# A two-helix minibinder against aminodeoxychorismate synthase component 2

The binder covers a patch of aminodeoxychorismate synthase component 2 where a helix face meets several loops and strands. Aromatic, aliphatic, polar and charged side chains all share this surface.

Target sequence: MLLLIDNYDSFTWNLYQYFCELGAEVVVKRNDEVTLAEISTLAPAKLVISPGPCTPSEAGISLAAIEHFAGKLPILGVCLGHQAIAQAFGATIIRAEKVMHGKTSAISHNNSGVFRGLNNPLTVTRYHSLIIDSATLPDSFDITAWTDKREIMGIRHREMDLEGVQFHPESILSEQGHQLLANFLSR

Starting binder, 64 residues: GKELAEELIKEKREIADYYNGKFYDIMVEAMIEGDKEKFDKAYDASKKLGKATMKIVKELKKYQ

Predicted complex (target, then binder):
């Protein structure tokens, strides 16, 4: 069972559907309707932190869930969730130089984690005004994907099964979104 | 046939992406304005769209 923490995102049902199409049993809980104890009782095999319109600090249980469960089960963060993973480990989240509103970008990646076997460069959909400040990303994380402007598009913890992507693999405009999510499910 | 089902699925997902982007923008605006009703309406609309899209795609996949 995969637990998807919904940060009140308009794309949550796309992400849910993609995982269901890949055969995952998905339970969705809003970030303000579940506690750490209740998550422990549900005993999910995997945890996904959704996109959302807020900052990581305003994303309900998301930061606490990452802090508590990191290293205990696979965690994937998408957009806001990616930022929340970085922030939970001490990175600073800053305004992006340009707000991305449904625009695609070609990104480079290192063929690791969720990027294993995907096209390189990869066309992805971006919907964000915030980004990880690369100078503040702890050494415990690898940068797994980036733009030509060196914006971080993916991170992966070196020791834990803990990974994030800044873009929306659940968008039809993103290349190989199902394969990316399948790479997460196969862990 | 299979080709028609694939095209219709693509079209439904493109429509969903378009409106999910609009609902995202409305929710951000509502947060800045402090307008909870506006936020909740956009979020609820996105859920309804997601459920409808999922149902249609699931049905179309039966004909592939």
């Amino acid at each position: 069972m995969l637990l998807l923490i919904d940060n009140y995102d308009s794309f949550t049902w796309n992400l849910y559907q993609y995982f269901c199409e890949l055969g995952a049993e998905v339970v969705v809980k809003r970030n303000d309707e579940v506690t750490l104890a209740e998550i422990s009782t549900l005993a999910p095999a995997k945890l996904v932190i959704s996109p959302g319109p807020c900052t990581p600090s305003e994303a309900g249980i998301s930061l606490a869930a990452i802090e508590h469960f990191a290293g205990k089960l696979p965690i994937l963060g998408v957009c806001l969730g990616h930022q929340a993973i970085a922030q939970a480990f001490g990175a600073t989240i800053i305004r992006a130089e340009k707000v991305m509103h449904g625009k695609t970008s070609a990104i480079s990646h290192n063929n690791s984690g969720v990027f294993r076997g995907l096209n390189n460069p990869l066309t992805v959909t971006r919907y964000h005004s915030l980004i990880i400040d690369s100078a503040t990303l702890p050494d415990s994380f690898d940068i797994t994907a980036w733009t030509d402007k060196r914006e971080i598009m993916g991170i992966r913890h070196r020791e834990m099964d803990l990974e994030g992507v800044q873009f929306h693999p659940e968008s039809i405009l993103s290349e190989q979104g199902h394969q990316l999510l399948a790479n997460f499910l196969s862990r | 046939g299979k080709e028609l089902a694939e095209e219709l699925i693509k079209e439904k997902r493109e429509i969903a992406d378009y409106y999910n982007g609009k609902f995202y923008d409305i929710m951000v605006e509502a947060m800045i304005e402090g307008d909870k009703e506006k936020f909740d309406k956009a979020y609820d609309a996105s859920k309804k769209l997601g459920k409808a899209t999922m149902k249609i795609v699931k049905e179309l996949k039966k004909y592939q």

All structures and binding outcomes here come from prediction, and none is measured. Each trial edits the template, meaning the best design so far.

## Helix 1 and the target's loops

What do p.Asp17Tyr, p.Lys22Leu and p.Tyr43Ile do together?

They are predicted to destabilize the complex severely and are dropped. In the template, binder Asp17 on helix 1 hydrogen-bonds to target Asn14, Ser171 and the Ile172 backbone. Binder Tyr43 on helix 2 bonds to target Asp6, while binder Lys22 has no lasting contact. The variant cannot be placed reliably. Lost hydrogen bonds are a plausible cause, but no single edit can be blamed.

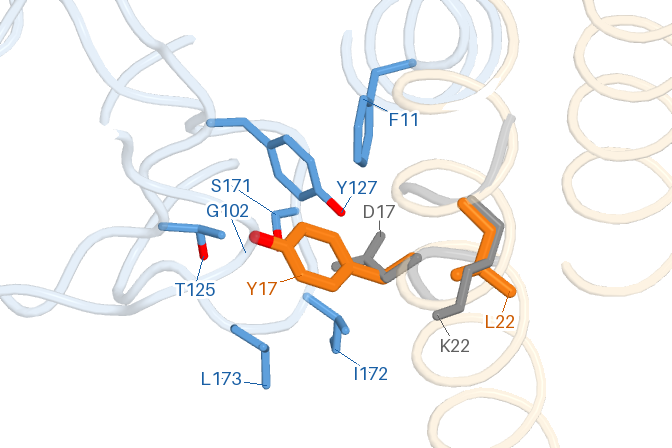
Edits p.Asp17Tyr and p.Lys22Leu (old side chains gray, new orange) are overlaid on the template's pose near target Phe11, Tyr127, Ser171 and Ile172 (blue). Dashes in these pictures mark polar contacts in a single prediction; a bond that most other predictions lack is treated as absent in the text.

How does p.Glu14Leu, on helix 1, fare?

It is expected to help, and it enters the template. Binder Glu14 rests against target Ile172, whereas leucine reaches both Ile172 and Leu173. A nonpolar side chain probably suits these aliphatic loop residues better than a carboxylate, which prefers water.

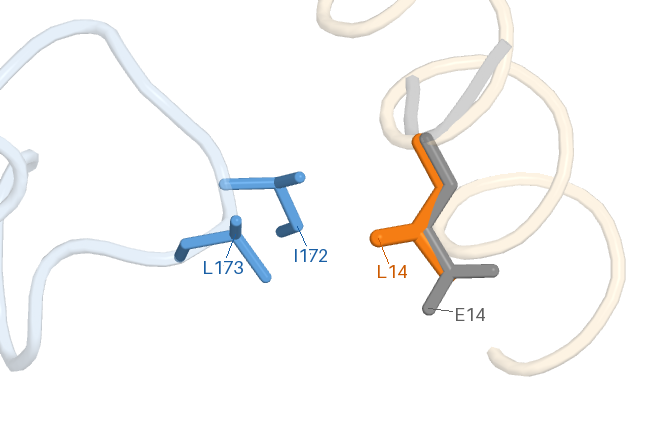
Edit p.Glu14Leu is shown beside target Ile172 and Leu173.

What follows from pairing p.Arg13Lys with p.Tyr24His?

The modelled interface deteriorates sharply, so the template stands. On helix 1, binder Arg13 forms a salt bridge with target Glu21 and leans on Ile172, while binder Tyr24 lies against target Pro53. Lysine keeps the charge and histidine keeps a ring, yet no dependable binding arrangement emerges. Reach or shape may matter at either site.

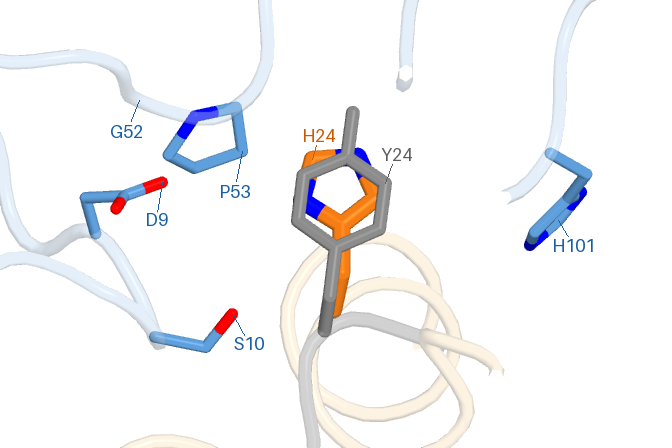
Edit p.Tyr24His appears with target Asp9, Ser10, Gly52, Pro53 and His101.

## Helix 2 and the middle of the interface

What is the effect of p.Tyr43Ser on helix 2?

This edit is expected to hurt and is left behind. Binder Tyr43 hydrogen-bonds to target Asp6 and nestles against Asp6, Tyr8 and Arg30. Serine offers only a hydrogen bond to target Arg30, which apparently cannot replace the ring's packing and reach.

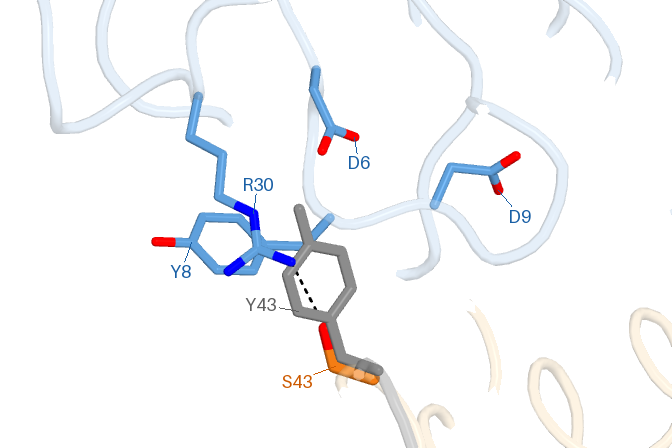
Edit p.Tyr43Ser is drawn among target Asp6, Tyr8, Asp9 and Arg30.

Farther along helix 2, what does p.Met54Ile do?

Predicted stability is about the same, and the template keeps methionine. Binder Met54 contacts target Tyr16 and Gln17, and isoleucine adds target Trp13. Either hydrophobic side chain seems to fit, and an extra contact need not bring a gain.

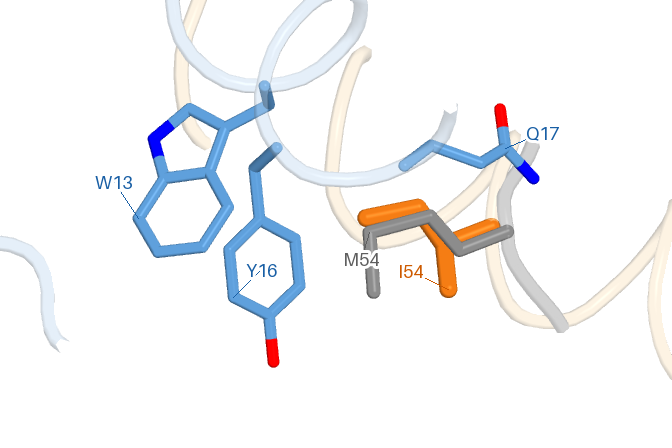
Edit p.Met54Ile faces target Trp13, Tyr16 and Gln17.

How does the complex respond to p.Leu14Lys, p.Gly21Lys and p.Ser46Ala?

A large destabilization is predicted, and none is kept. Binder Lys14 retains target Ile172 but loses Leu173. Binder Gly21 only grazes target Phe11, His101 and Tyr127, whereas lysine there presses on Tyr127. Binder Ala46 meets target Ser10, as serine does. Despite new contacts elsewhere, binder Asn20 loses its bond to the target's Ser10 backbone. Charge near nonpolar groups or crowding could be responsible, but the edits are not separated.

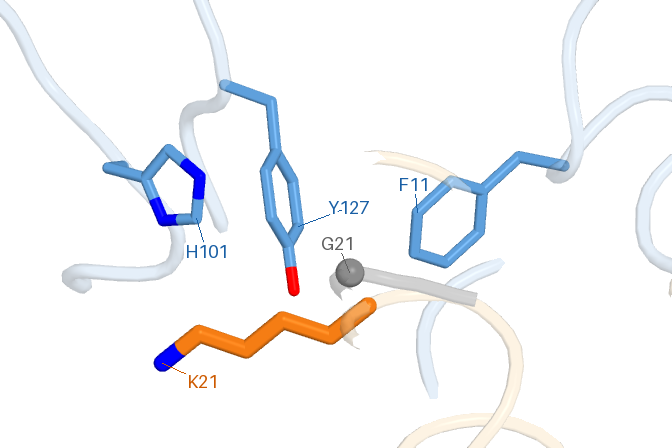
Edit p.Gly21Lys is shown near target Phe11, His101 and Tyr127.

What comes of adding a methyl group to helix 2 with p.Gly50Ala?

The modelled interface deteriorates, so glycine stays. Alanine sits against target Trp13, which glycine merely brushes, and binder Met27 and Tyr43 gain contacts. On helix 1, however, binder Leu14 loses target Leu173, and binder Asp17 and Asn20 lose hydrogen bonds to target Asn14 and Ser10, respectively. The methyl may act as a wedge that shifts the binder.

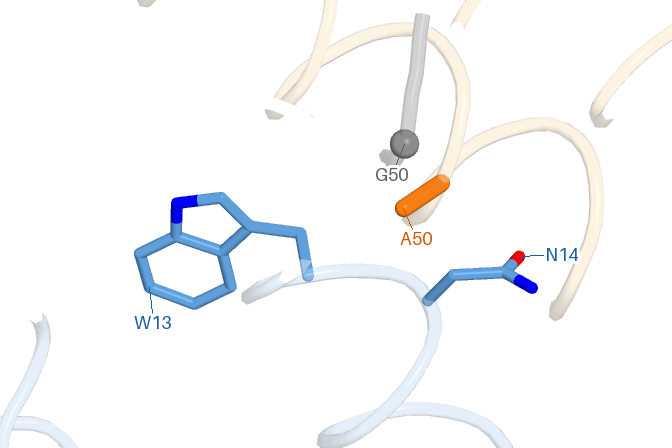
Edit p.Gly50Ala appears beside target Trp13 and Asn14.

What happens with p.Asp25Gln on helix 1 and p.Val57Lys on helix 2?

The pair is expected to hurt badly and is discarded. Binder Asp25 hydrogen-bonds to target His101 in the template, and binder Val57 skims target Gln17 and Glu21. The variant has no trustworthy placement, so its contacts cannot explain the decline.

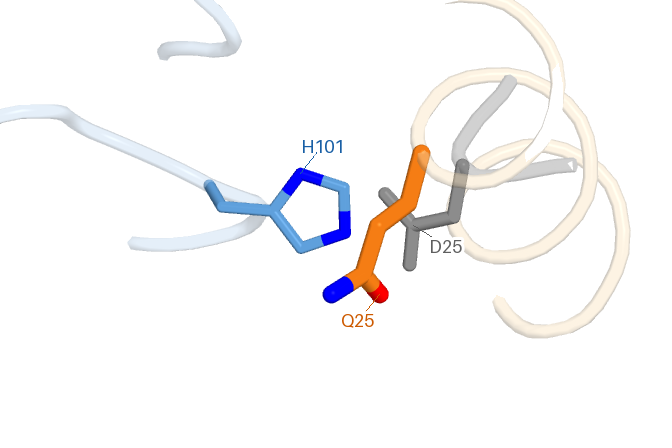
Edit p.Asp25Gln is drawn with target His101.

## Around the target's Ser10 and Phe11

Where do p.Lys10Leu, p.Asn20Ser and p.Val28Ser, all on helix 1, lead?

They are predicted to destabilize the complex, leaving the template unchanged. Binder Leu10 engages target Ile172 more fully than lysine does. Binder Ser20 keeps asparagine's hydrogen bonds to target Ser10 but loses the packing against it, and binder Ser28 gives up valine's faint contact with target Pro53. Binder Tyr24 also leaves that proline for target His101 and Tyr127, while binder Leu14 and Asp17 lose contacts. Smaller side chains may let the helix settle differently.

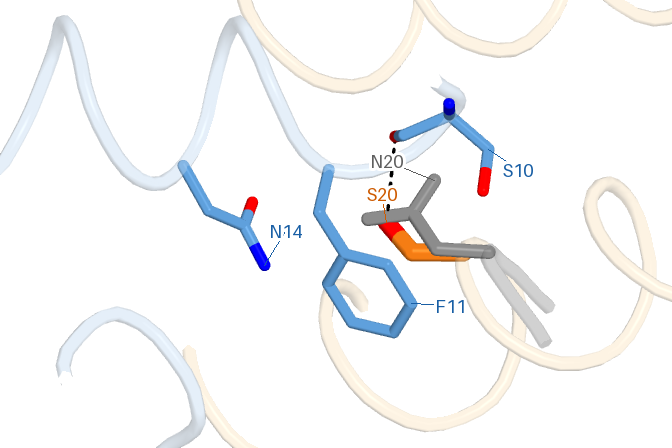
Edit p.Asn20Ser is shown with target Ser10, Phe11 and Asn14.

What about p.Asn20Leu on helix 1 with p.Lys47Glu on helix 2?

The modelled interface improves, and both edits join the template. Binder Lys47 puts a positive charge near target Arg30. Glutamate makes a salt bridge there instead and still rests on target Trp13. Binder Leu20 gives up asparagine's side-chain bond, but its backbone still bonds to target Ser10, and it lies against Phe11. Binder Tyr43 also gains a bond to target Arg30. Complementary charge and nonpolar packing could both contribute, though neither edit is tested alone.

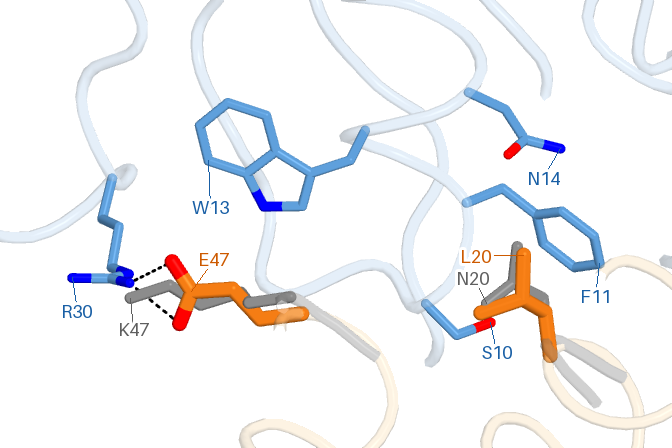
Edits p.Asn20Leu and p.Lys47Glu appear with target Ser10, Phe11, Trp13 and Arg30.

How do p.Phe23Ile, p.Ser46Glu and p.Met54Ile perform as a set?

They are expected to hurt greatly and are not adopted. Each site keeps its partners: target Ser10 for binder positions 23 (faintly) and 46, and the target helix for position 54. Yet binder Leu14 loses target Leu173, and binder Tyr24 and Val28 lose target Pro53. Since p.Met54Ile alone is neutral in an earlier template, suspicion falls on the other two edits.

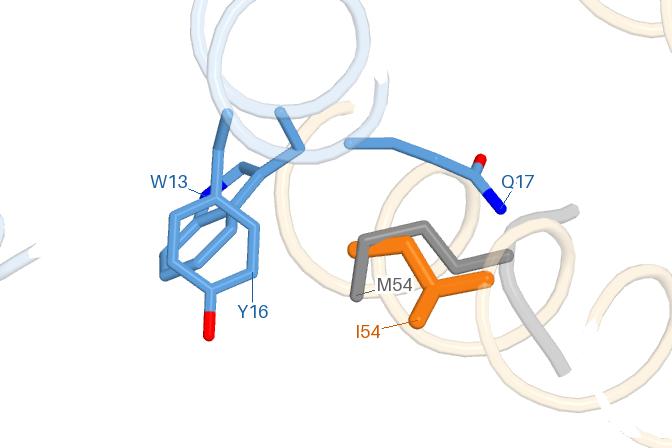
Edit p.Met54Ile is drawn against target Trp13, Tyr16 and Gln17.

What results from p.Asp17Ser, p.Ser46Asn and p.Lys61Tyr?

The modelled interface deteriorates drastically, and the template is retained. The edits replace binder Asp17 with its hydrogen-bond network, binder Ser46 beside target Ser10, and binder Lys61 with its salt bridge to target Glu21. With no reliable fit for the variant, any of these changes could be responsible.

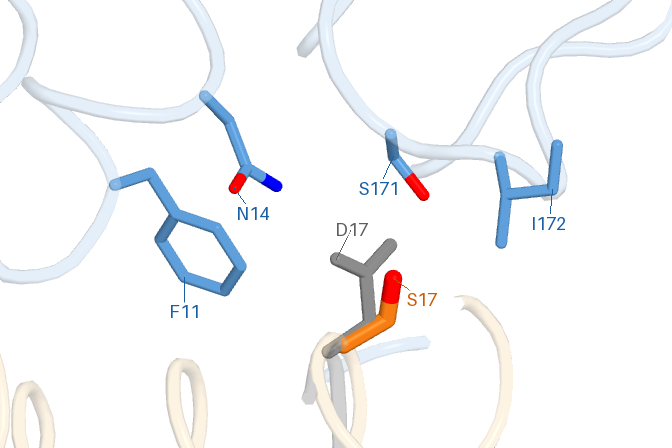
Edit p.Asp17Ser is overlaid on the template's pose near target Phe11, Asn14, Ser171 and Ile172.

What does p.Leu20Asp do by itself?

It is predicted to destabilize the complex strongly, so leucine remains. Aspartate preserves the backbone bond to target Ser10 and the contact with Phe11. However, binder Asp17 loses its bonds to target Asn14 and Ile172, and binder Leu14 loses target Leu173. Similarly sized asparagine is tolerated here, so charge is the likely problem: the carboxylate sits by an aromatic ring, one helical turn from binder Asp17.

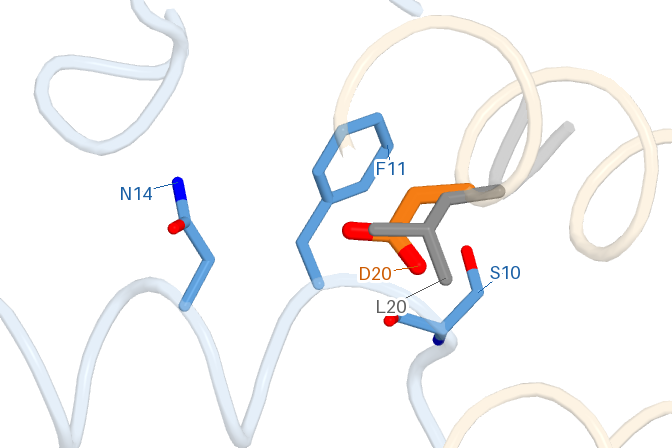
Edit p.Leu20Asp is shown near target Ser10, Phe11 and Asn14.

## The rim and outer faces

What does the charge reversal p.Glu37Lys bring?

The modelled interface holds steady, and the edit is not carried forward. Neither side chain at this helix 2 position makes lasting contact with the target, which probably explains the indifference.

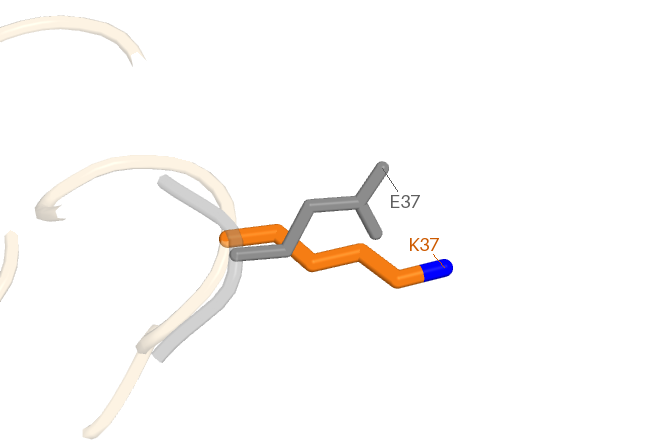
Edit p.Glu37Lys is shown with no target residue near enough to draw.

How does the combination of p.Glu6Lys, p.Ala16Thr and p.Met54Ile turn out?

It is predicted to stabilize the complex, and all three enter the template. On helix 1, binder position 6 stays clear of the target, while binder Thr16 just reaches target Asn14, unlike alanine. Binder Ile54 keeps methionine's partners, target Trp13, Tyr16 and Gln17, and binder Val28 loses target Pro53. These contacts do not explain the gain or single out an edit.

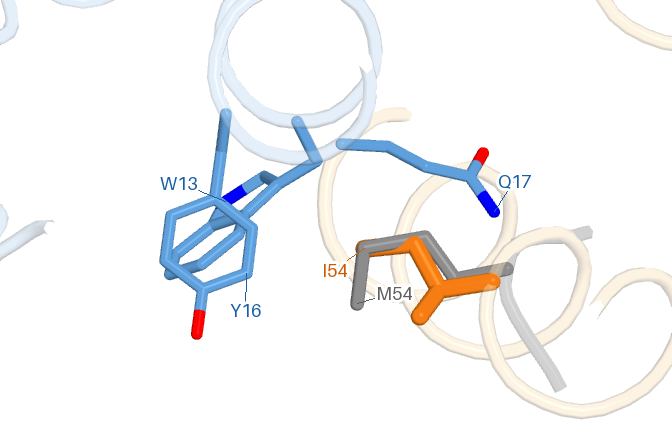
Edit p.Met54Ile appears alongside target Trp13, Tyr16 and Gln17.

What is the outcome of p.Phe23Ile, p.Asp25Glu and p.Phe39Arg?

Together they are expected to hurt severely, and they are set aside. Binder positions 23 and 25 stay in glancing contact with target Ser10 and His101, respectively. On helix 2, binder Phe39 spans target Tyr8 and Pro53, whereas arginine keeps only Tyr8. Binder Met27 picks up both partners, but binder Tyr43 loses its bond to target Arg30. A charge may fit this nonpolar site poorly, although the other edits could contribute.

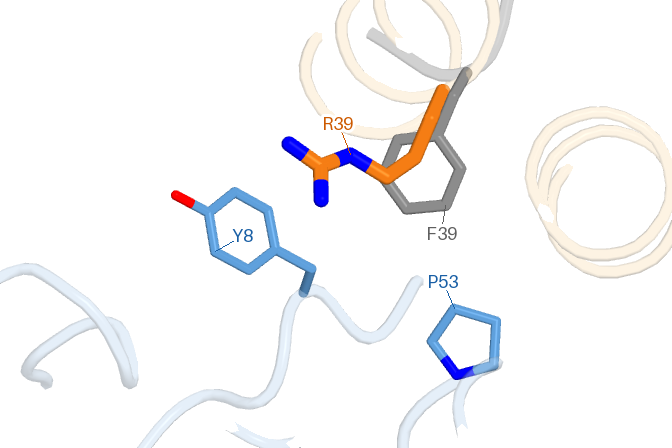
Edit p.Phe39Arg is drawn with target Tyr8 and Pro53.

## The whole interface

The best design carries p.Glu6Lys, p.Glu14Leu, p.Ala16Thr, p.Asn20Leu, p.Lys47Glu and p.Met54Ile. Its interface is modelled with confidence and improves greatly on the start.

Final sequence: GKELAKELIKEKRLITDYYLGKFYDIMVEAMIEGDKEKFDKAYDASEKLGKATIKIVKELKKYQ

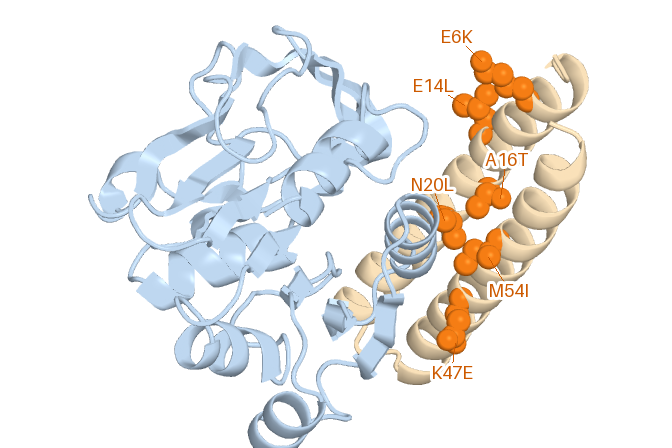
The final complex shows the target in pale blue and the binder in pale orange, with side chains that differ from the start as orange spheres.

On binder helix 1, the predictions favor leucine at position 14 against target Ile172 and Leu173, aspartate at 17 bonding to target Asn14, Ser171 and Ile172, and an uncharged residue at 20 beside target Phe11. Binder Tyr24 and Met31, with Phe39 from helix 2, give target Pro53 a nonpolar cover.

On binder helix 2, they favor tyrosine at 43 for target Asp6, Tyr8 and Arg30, probably an acid at 47 opposite that arginine, and methionine or isoleucine at 54 against the target helix. Binder Arg13 and Lys61 supply positive charge for target Glu21.

The predictions argue against aspartate at binder position 20, shrinking binder Tyr43 to serine, and enlarging binder Gly50. With less certainty, because the edits come in groups, they also discourage replacing binder Asp17 or introducing charge at binder positions 21, 39 and 46.